Mutating an antibody Fv against tyrosyl-tRNA synthetase

The target is tyrosyl-tRNA synthetase from Bacillales, possibly just one domain of it. All structures here are models, and every effect on binding is a computed estimate that no experiment has checked.

Target sequence: MPQVTLSNDTTNIVEVLIETGISPSKRQAREDVNNGAIYINGERQQDVNYALAPEDKIDGEFTIIRRGKKKYFMVNYQ

Starting Fv: VH: QVQLQQPGAELVKPGASVKLSCKASGYNFRFGIMHWVKQRPGHGLEWIGEIFPVIGTINYNEKIQKKATLTADKSSSTAFMQLSSLTSEDSAVYYCAREEMDVDLDVWGAGTTVTVSS VL: DILLTQSPAILSVSPGERVSFSCRASQSVDSDLHWYQQRTNGSPRLLIKYASTLASGIPSRFSGSGSGTDFTLSINSVESEDIANYYCQQGSSDTITFGSGTKLEIK

Predicted starting complex, target first:
């Protein structure tokens, strides 16, 4: 599973997708969220204003984001 | 080396349940998807479902009657499949197989032969 | 669900011959098609992933081709150890499906 790094200061889901490189552009990231292609720890997220919360960290350490059907990413925090 | 260990055989009575185990080693169990596949004697392969332990997601084959319940124990690196309300149609070899994110099943267990005695 | 049709059910060839296995999908699976070998009393073994990529440790006499709905597994010079059933598998939908299988026999 690809691992990507996220600053603890970045919480908006669209900004997360851009900073991690999971989505290639802000427009694509918004489309991905709106179209239901983004899953956070197995749960679909369709709110482009969603902010990652402490509860989205598994063991307080990382988050699993899925883009589309098969693209899983482990998000590590700095 | 990645290995999946399954017990060789289970003999069960009609109407009973059985819990099959698949013990993983050689990789981080939480981050692999574990699949279960049924093969009746003289038949092909039938996908039962999958579990992704790190996030707890489970997907079942919706085309077939649900007999299986998938679970995983991260502390023992073991996946389980419970089969319920068994009939002779459930006599088969049951494999566990690992996916590393590409939906290709690169490592398989040796399979557990379940025989429903009737 | 995506149906995978393998034909023929049985292939019978002499050692050293080239053999090809066919797998047809009921709708496009792009290149998300994988091939497995299962010898008698053995577990399935991954041969080809994503239509054409040889899996680790698989002899180079095996190859795969195709995309969309029509896929081919080939053995360019069959050996006695290749006696087995061969299955295709798609992963393009939420439900994984396997083909019905083709048995390879050696004359």
């Amino acid at each position: 599973m690809p691992q990507v790094t996220l600053s603890n200061d970045t919480t908006n889901i669209v900004e997360v997708l851009i900073e991690t490189g999971i989505s290639p552009s802000k427009r694509q990231a918004r489309e991905d969220v709106n179209n239901g292609a983004i899953y956070i720890n197995g749960e679909r997220q369709q709110d482009v204003n969603y902010a990652l919360a402490p509860e989205d960290k598994i063991d307080g350490e990382f988050t699993i984001i899925r883009r589309g059907k098969k693209k899983y990413f482990m998000v590590n925090y700095q | 080396q990645v290995q999946l260990q399954q017990p060789g055989a289970e003999l069960v009575k009609p109407g009973a349940s059985v819990k099959l185990s698949c013990k993983a080693s050689g990789y981080n169990f939480r981050f692999g998807i574990m699949h279960w596949v049924k093969q009746r004697p003289g038949h092909g392969l039938e996908w039962i479902g999958e579990i992704f332990p790190v996030i707890g997601t489970i997907n079942y084959n919706e085309k077939i009657q649900k007999k299986a319940t998938l679970t995983a124990d991260k502390s023992s690196s073991t996946a389980f499949m419970q089969l319920s309300s068994l009939t002779s149609e459930d006599s088969a070899v049951y494999y566990c197989a690992r996916e590393e994110m590409d939906v290709d099943l690169d490592v398989w267990g040796a399979g557990t032969t379940v025989t429903v005695s009737s | 669900d995506i149906l995978l049709t393998q034909s023929p059910a049985i292939l019978s060839v002499s050692p050293g011959e080239r053999v090809s296995f066919s797998c047809r999908a009921s709708q496009s699976v792009d290149s998300d098609l994988h091939w497995y070998q299962q010898r008698t009393n053995g577990s399935p073994r991954l041969l080809i992933k994503y239509a054409s990529t040889l899996a680790s440790g698989i002899p180079s006499r095996f190859s795969g081709s195709g995309s969309g709905t029509d896929f081919t597994l080939s053995i360019n010079s069959v050996e006695s150890e290749d006696i087995a059933n061969y299955y295709c598998q798609q992963g393009s939908s939420d439900t994984i499906t396997f083909g019905s299988g083709t048995k390879l026999e050696i004359k």

Heavy- and light-chain residues carry the prefixes H: and L:, and unprefixed residues belong to the target. Numbering is sequential along each chain and follows no antibody scheme.

The starting design sits with its heavy-chain loops on a largely nonpolar surface. H:Phe31 lies against Met1, Phe62 and Met74, H:Val54 against Phe62, and H:Ile55 against Asn41 and Ile64. H:Phe52 and H:Met101 both meet Tyr72, the latter also reaching Met1. Salt bridges join H:Arg30 to Asp59, L:Asp32 to Lys70 and L:Asp94 to Lys69, and the backbone of L:Gly91 hydrogen-bonds to Lys70. Each step mutates the incumbent, the best design so far, and is compared with it.

Step 1. Tyrosine in place of H:Phe31 (CDR-H1), with glycine in place of L:Ser93 (CDR-L3), is predicted to destabilize the complex severely. The phenylalanine rests on Met1, Phe62 and Met74 and the serine only grazes Lys69, but the mutant cannot be placed reliably. An added hydroxyl may suit that nonpolar patch poorly, or glycine may loosen its loop; the two effects cannot be separated. The starting design stays.

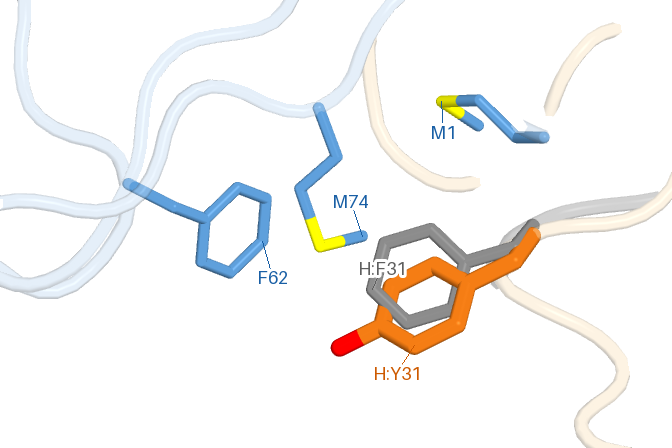
Tyrosine in place of H:Phe31 near Met1, Phe62 and Met74, with the old side chain gray, the new one orange and target residues blue. The close-ups each come from a single predicted structure, whose polar contacts are dashed; the text counts only contacts that most of the models share.

Step 2. Glycine in place of H:Ile33 (CDR-H1) ranks far lower and is dropped. The isoleucine makes only marginal contact with Tyr72, yet without it no dependable binding mode emerges. Its bulk may support the neighboring loops as well as the contact itself.

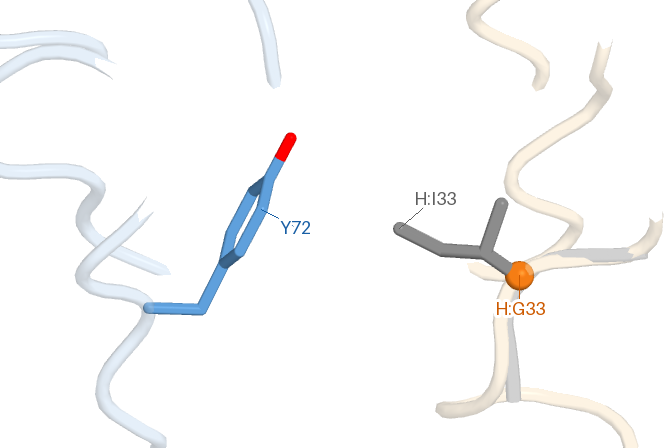
Glycine in place of H:Ile33 near Tyr72, with the variant laid onto the earlier design's pose.

Step 3. Serine in place of H:Phe52 (CDR-H2) gives a large predicted loss. The phenyl ring lies against Tyr72, on a target strand, and the serine mutant has no trustworthy pose. A small polar side chain probably cannot replace that nonpolar surface, and the phenylalanine stays.

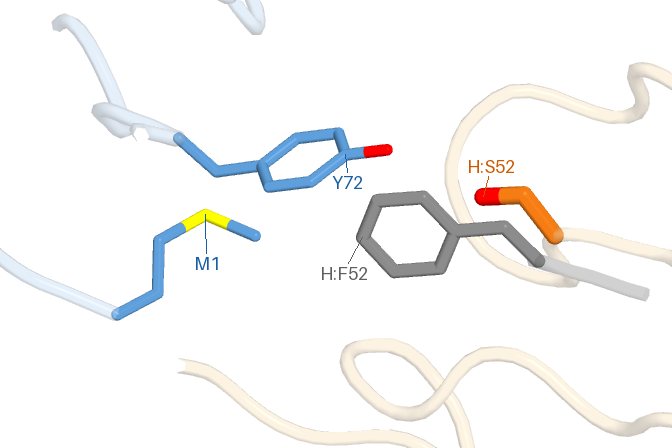
Serine in place of H:Phe52, shown with Met1 and Tyr72.

Step 4. Tryptophan in place of H:Arg30 (CDR-H1) is predicted to stabilize the complex, and the mutant becomes the incumbent. The salt bridge to Asp59 disappears and the tryptophan finds no lasting partner, while H:Glu99 gains a salt bridge to Lys70. The original ion pair appears dispensable, but the local contacts do not explain why tryptophan helps.

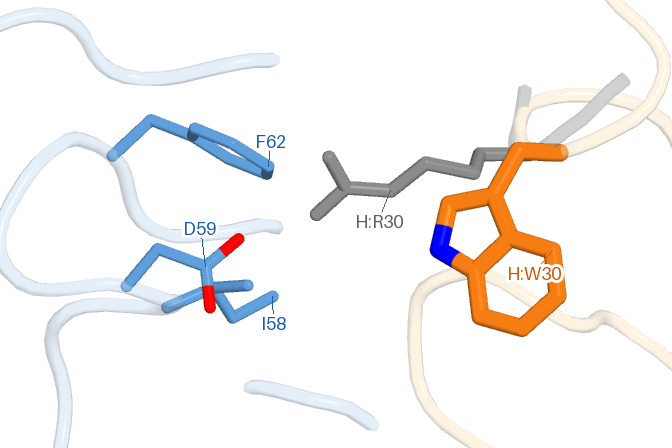
Tryptophan in place of H:Arg30, shown with Ile58, Asp59 and Phe62.

Step 5. With proline in place of L:Asp32 (CDR-L1), the design is predicted to bind much worse. The aspartate no longer holds a regular target contact in the incumbent, so no lost interaction accounts for the mutant's uncertain placement. Proline may distort the loop, or the negative charge may be useful near the target's lysines. The mutation is discarded.

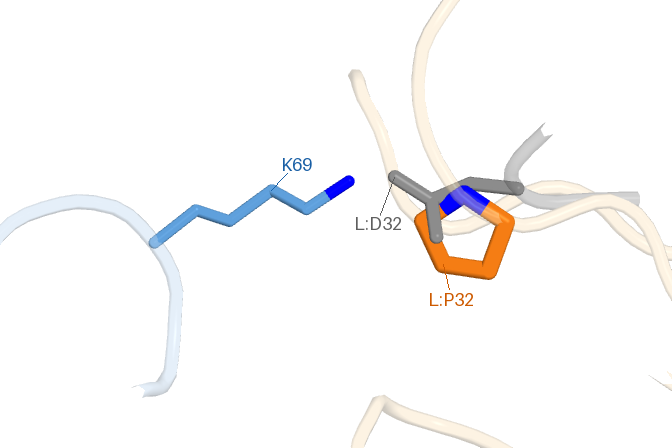
Proline in place of L:Asp32 near Lys69, with the variant laid onto the earlier design's pose.

Step 6. Glutamine in place of H:Phe52 underperforms badly in silico and is not kept. The ring's contact with Tyr72 gives way to a complex that cannot be modeled convincingly. Glutamine is longer than serine but fares similarly, suggesting that this site needs a broad nonpolar face as well as reach.

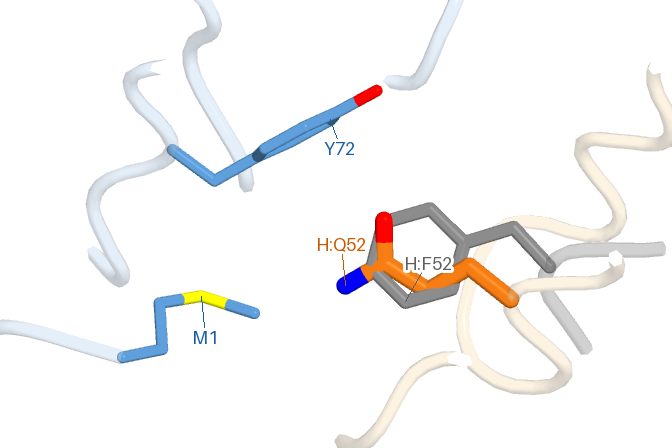
Glutamine in place of H:Phe52, shown with Met1 and Tyr72.

Step 7. Tyrosine in place of H:Phe31 and histidine in place of H:Phe52 together rank far lower. The original rings cover Met1, Phe62, Met74 and Tyr72; with more polar rings, the pose is unresolved. Aromatic character alone seems insufficient, though either mutation could be responsible. Neither is retained.

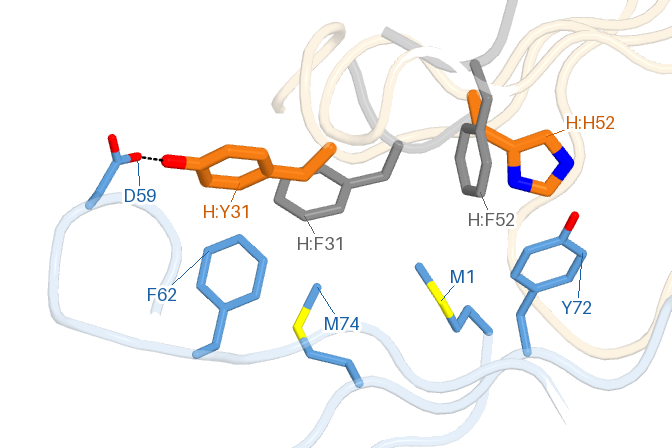
Tyrosine in place of H:Phe31 and histidine in place of H:Phe52, shown with Met1, Asp59, Phe62, Tyr72 and Met74.

Step 8. Leucine in place of both H:Phe31 and H:Val54 (CDR-H2), plus glutamine in place of L:Asp32, brings a large predicted loss. Both heavy-chain residues touch Phe62 in the incumbent, while the aspartate has no stable partner. The mutant finds no reliable placement. The leucines preserve hydrophobicity but change shape, and the glutamine removes a charge, so the cause is ambiguous. The incumbent stands.

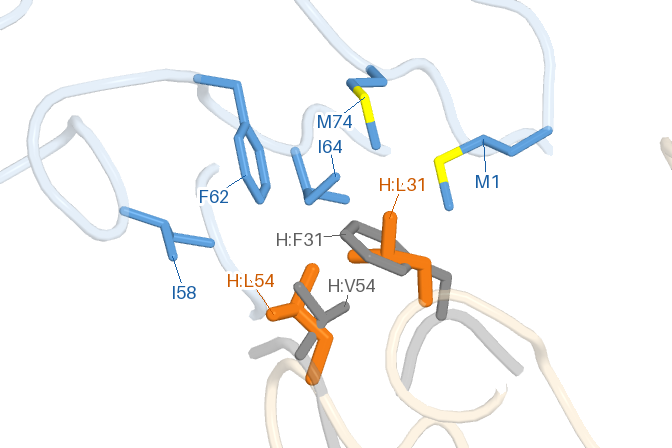
Leucine in place of H:Phe31 and H:Val54, shown with Met1, Ile58, Phe62, Ile64 and Met74.

Step 9. Serine in place of H:Phe52, now on the H:Trp30 background, is again predicted to bind far worse and is discarded. Removing the ring beside Tyr72 once more leaves the pose undetermined, so the need for it appears to persist after the change in CDR-H1.

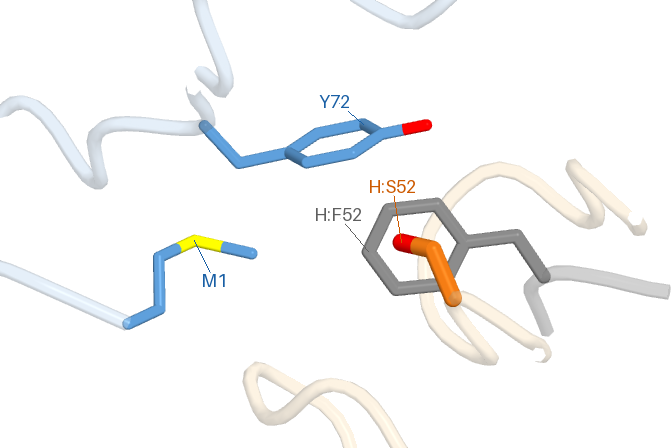
Serine in place of H:Phe52, shown with Met1 and Tyr72.

Step 10. Asparagine in place of H:Phe31, with isoleucine in place of L:Gly91 (CDR-L3), outperforms the incumbent in silico and replaces it. Asparagine keeps only Phe62 of the ring's three partners, and neither residue at L:91 touches the target consistently. Elsewhere, H:Phe52 gains Ile64, H:Val54 gains Ile58, and H:Glu100 forms a backbone-to-backbone hydrogen bond with Met1. Lys70 loses its contacts with H:Glu99 and H:Val103. The Fv may be settling into a better fit, although neither mutation can be credited alone.

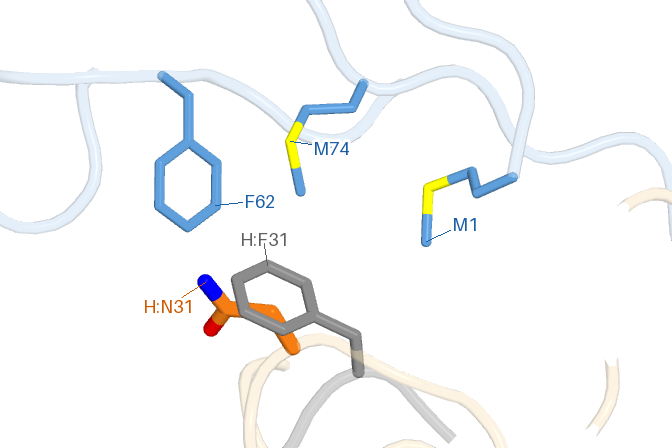
Asparagine in place of H:Phe31, shown with Met1, Phe62 and Met74.

Step 11. Glutamate in place of H:Asn31 and valine in place of H:Ile33 rank lower, and both are dropped. Glutamate still meets Phe62, but valine loses the contact that isoleucine now makes with Tyr72. H:Asp102 picks up a contact with Lys71. The shorter side chain at H:33, or a charge beside a nonpolar patch, could explain the decline.

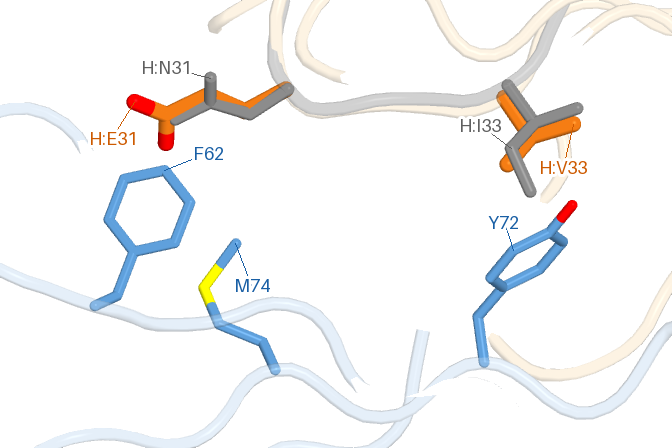
Glutamate in place of H:Asn31 and valine in place of H:Ile33, shown with Phe62, Tyr72 and Met74.

Step 12. Leucine in place of H:Ile33, tyrosine in place of H:Glu50 (CDR-H2) and asparagine in place of L:Ser93 yield a predicted gain, and all three are carried forward. Leucine maintains contact with Tyr72, and asparagine, like serine, only brushes Lys70. The tyrosine gives up glutamate's salt bridge to Lys70, but lies against Tyr72 and hydrogen-bonds to both Tyr72 and the Lys69 backbone. H:Asp102 now pairs with Lys70. A ring that offers both packing and a hydroxyl plausibly suits this spot, though its contribution is not isolated.

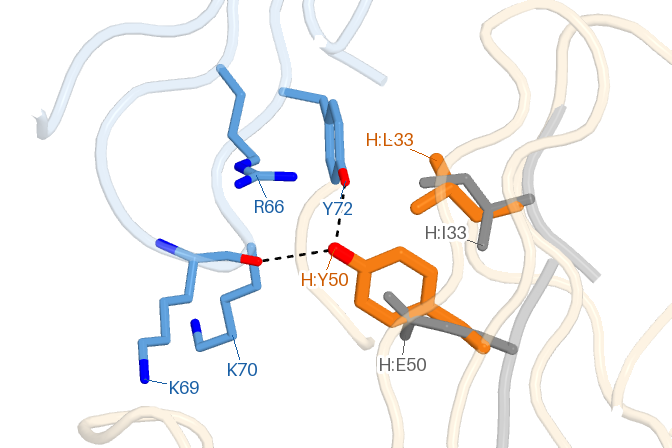
Tyrosine in place of H:Glu50 and leucine in place of H:Ile33, shown with Arg66, Lys69, Lys70 and Tyr72.

Step 13. Glutamine in place of both H:Asn31 and H:Glu100 (CDR-H3) is predicted to destabilize the complex. At H:31, faint contacts with Met1, Phe62 and Met74 become a firmer one with Phe62. At H:100, the backbone hydrogen bond to Met1 fades to a slight touch. H:Tyr50 also loses its bond to Lys69, and H:Ile55 its contact with Tyr72. Since glutamine has the same backbone as glutamate, a shift in loop position is a likely cause. The incumbent is unchanged.

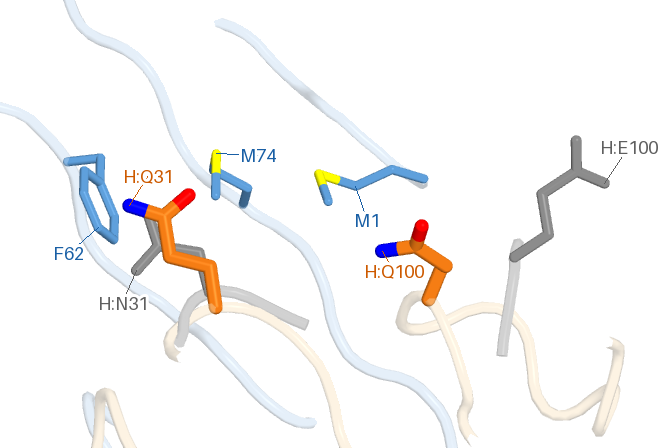
Glutamine in place of H:Asn31 and H:Glu100, shown with Met1, Phe62 and Met74.

Step 14. Serine in place of H:Asp102 (CDR-H3) ranks far lower and is rejected. The aspartate forms salt bridges with Lys70 and Lys71, whereas serine holds on to nothing. H:Leu33 also loses Tyr72, and H:Tyr50 loses both hydrogen bonds. This single mutation suggests that the carboxylate anchors the lysine-rich stretch and keeps neighboring contacts aligned.

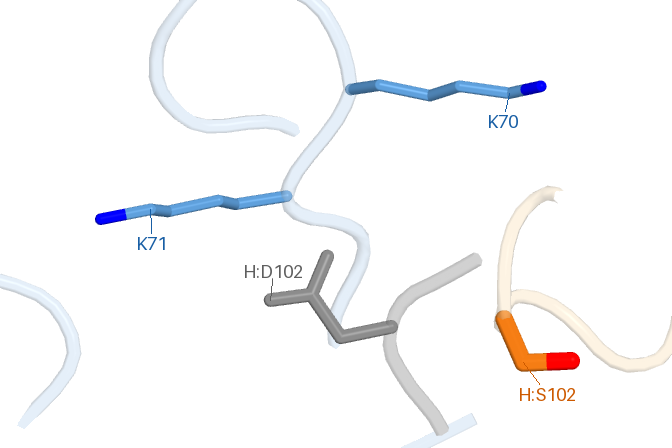
Serine in place of H:Asp102, shown with Lys70 and Lys71.

Step 15. Tyrosine in place of H:Ile55 (CDR-H2) is predicted to bind much worse. Isoleucine nestles among Asn41, Ile64 and Tyr72, and the tyrosine mutant yields no credible pose. The long, rigid ring is probably too large for that space, so isoleucine stays.

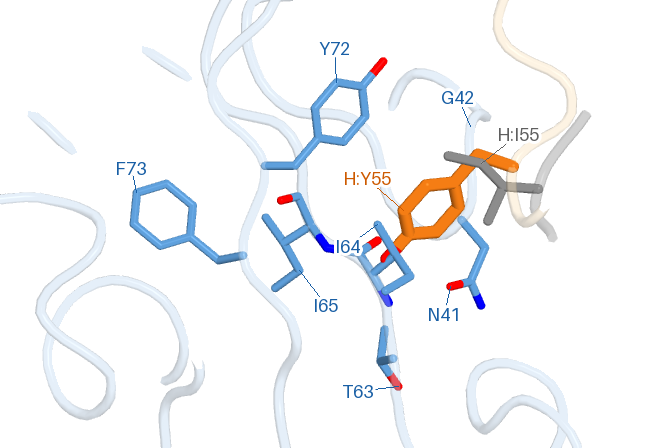
Tyrosine in place of H:Ile55 among Asn41, Gly42, Ile64, Tyr72 and their neighbors, with the variant laid onto the earlier design's pose.

Step 16. Lysine in place of H:Tyr50, tyrosine in place of H:Val103 (CDR-H3) and threonine in place of L:Asp94 (CDR-L3) strongly underperform in silico. Lysine loses the ring's packing and hydrogen bonds, only skimming Lys70 and Tyr72. Threonine still touches Lys69 but cannot form the salt bridge. H:Tyr103 meets Lys70 more fully than valine does, and other packing contacts are both gained and lost. Adding positive charge and removing negative charge beside the target's lysines probably contributes. All three are dropped.

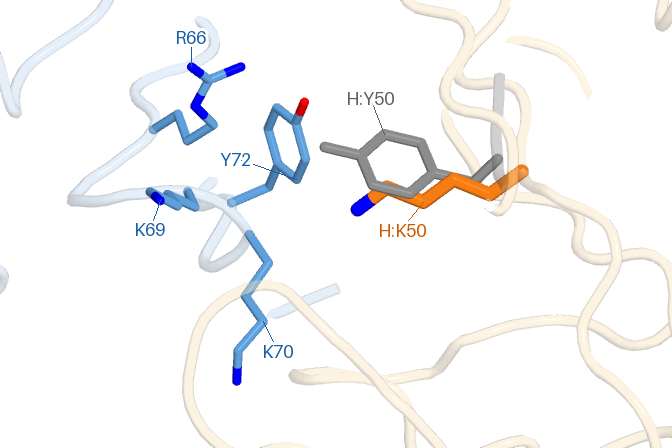
Lysine in place of H:Tyr50, shown with Arg66, Lys69, Lys70 and Tyr72.

Step 17. Serine in place of H:Asn31, alanine in place of H:Phe52 and phenylalanine in place of H:Asn59 (CDR-H2) produce a large predicted loss and are set aside. Serine keeps only faint contacts with Met1 and Met74. Alanine retains Tyr72 but loses Met1 and Ile64, and H:Met101 loses Met1 too. H:Phe59 leans on Lys69, without asparagine's hydrogen bond to its backbone. The result fits the earlier losses at H:52, although the other mutations may share responsibility.

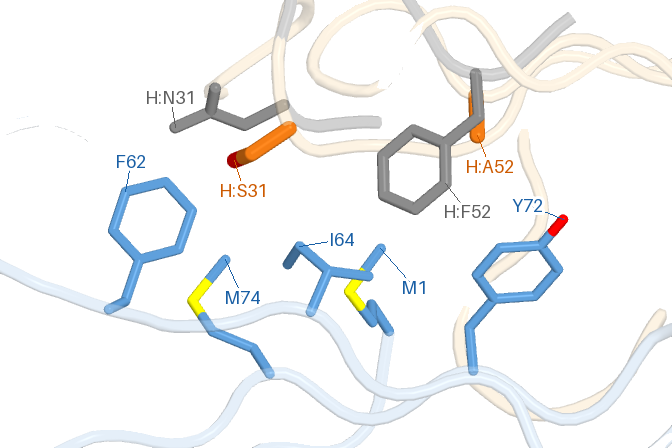
Alanine in place of H:Phe52 and serine in place of H:Asn31, shown with Met1, Phe62, Ile64, Tyr72 and Met74.

Step 18. Alanine in place of H:Leu33, with aspartate in place of L:Ile96 (CDR-L3), is predicted to destabilize the complex greatly. Alanine no longer reaches Tyr72. The aspartate trades packing against Lys70 for a salt bridge, but H:Asp102 loses its own bridge to that lysine, and H:Tyr50 its bond to Lys69. New contacts form from H:Asn31 to Phe62, H:Ile55 to Gly42 and the L:Asn93 backbone to Lys70. The new ion pair may merely displace an existing one while packing suffers. Neither mutation is kept.

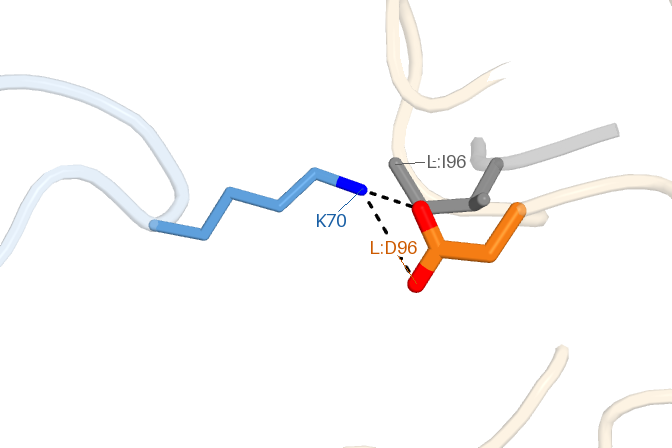
Aspartate in place of L:Ile96, shown with Lys70.

The best design is the incumbent from step 12, which ranks far higher than the start and has a confidently modeled interface. It carries H:Trp30, H:Asn31, H:Leu33, H:Tyr50, L:Ile91 and L:Asn93.

Final Fv: VH: QVQLQQPGAELVKPGASVKLSCKASGYNFWNGLMHWVKQRPGHGLEWIGYIFPVIGTINYNEKIQKKATLTADKSSSTAFMQLSSLTSEDSAVYYCAREEMDVDLDVWGAGTTVTVSS VL: DILLTQSPAILSVSPGERVSFSCRASQSVDSDLHWYQQRTNGSPRLLIKYASTLASGIPSRFSGSGSGTDFTLSINSVESEDIANYYCQQISNDTITFGSGTKLEIK

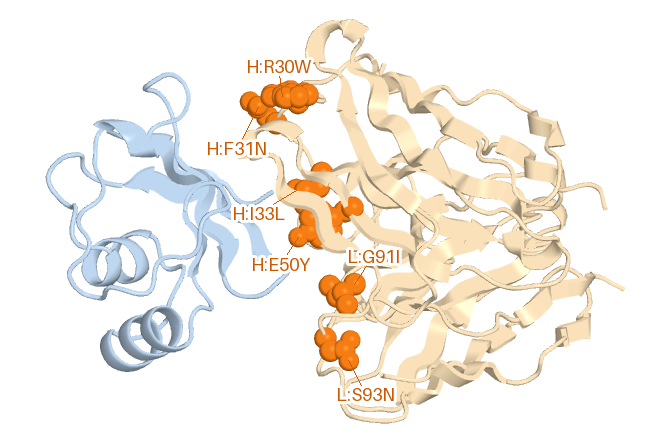
The final complex, with the target pale blue, the binder pale orange and side chains that differ from the start as orange spheres.

The predictions favor a binder that surrounds Tyr72 with closely fitted nonpolar surface. That means phenylalanine at H:52, also covering Met1 and Ile64, a leucine-sized side chain at H:33, and isoleucine at H:55. Tyrosine at H:50 adds both a ring and hydrogen bonds. Around this core, H:Val54 meets Ile58, H:Met101 covers Met1 and Pro2, and the H:Glu100 backbone bonds to Met1.

Along Lys69, Lys70 and Lys71, the models favor well-placed acids, most clearly H:Asp102, with L:Asp94 pairing with Lys69. H:Asn59 and the L:Ile91 backbone supply hydrogen bonds there, and L:Ile96 provides packing. Asparagine is the favored residue at H:31, though that position is never mutated alone.

The predictions argue against small or polar residues at H:52, a shorter side chain at H:33, tyrosine at H:55, proline at L:32 and removal of the charge at H:102. Nor is a salt bridge an advantage in itself: the higher-ranking designs give up those at H:30 and H:50, while the design that adds one at L:96 ranks far lower.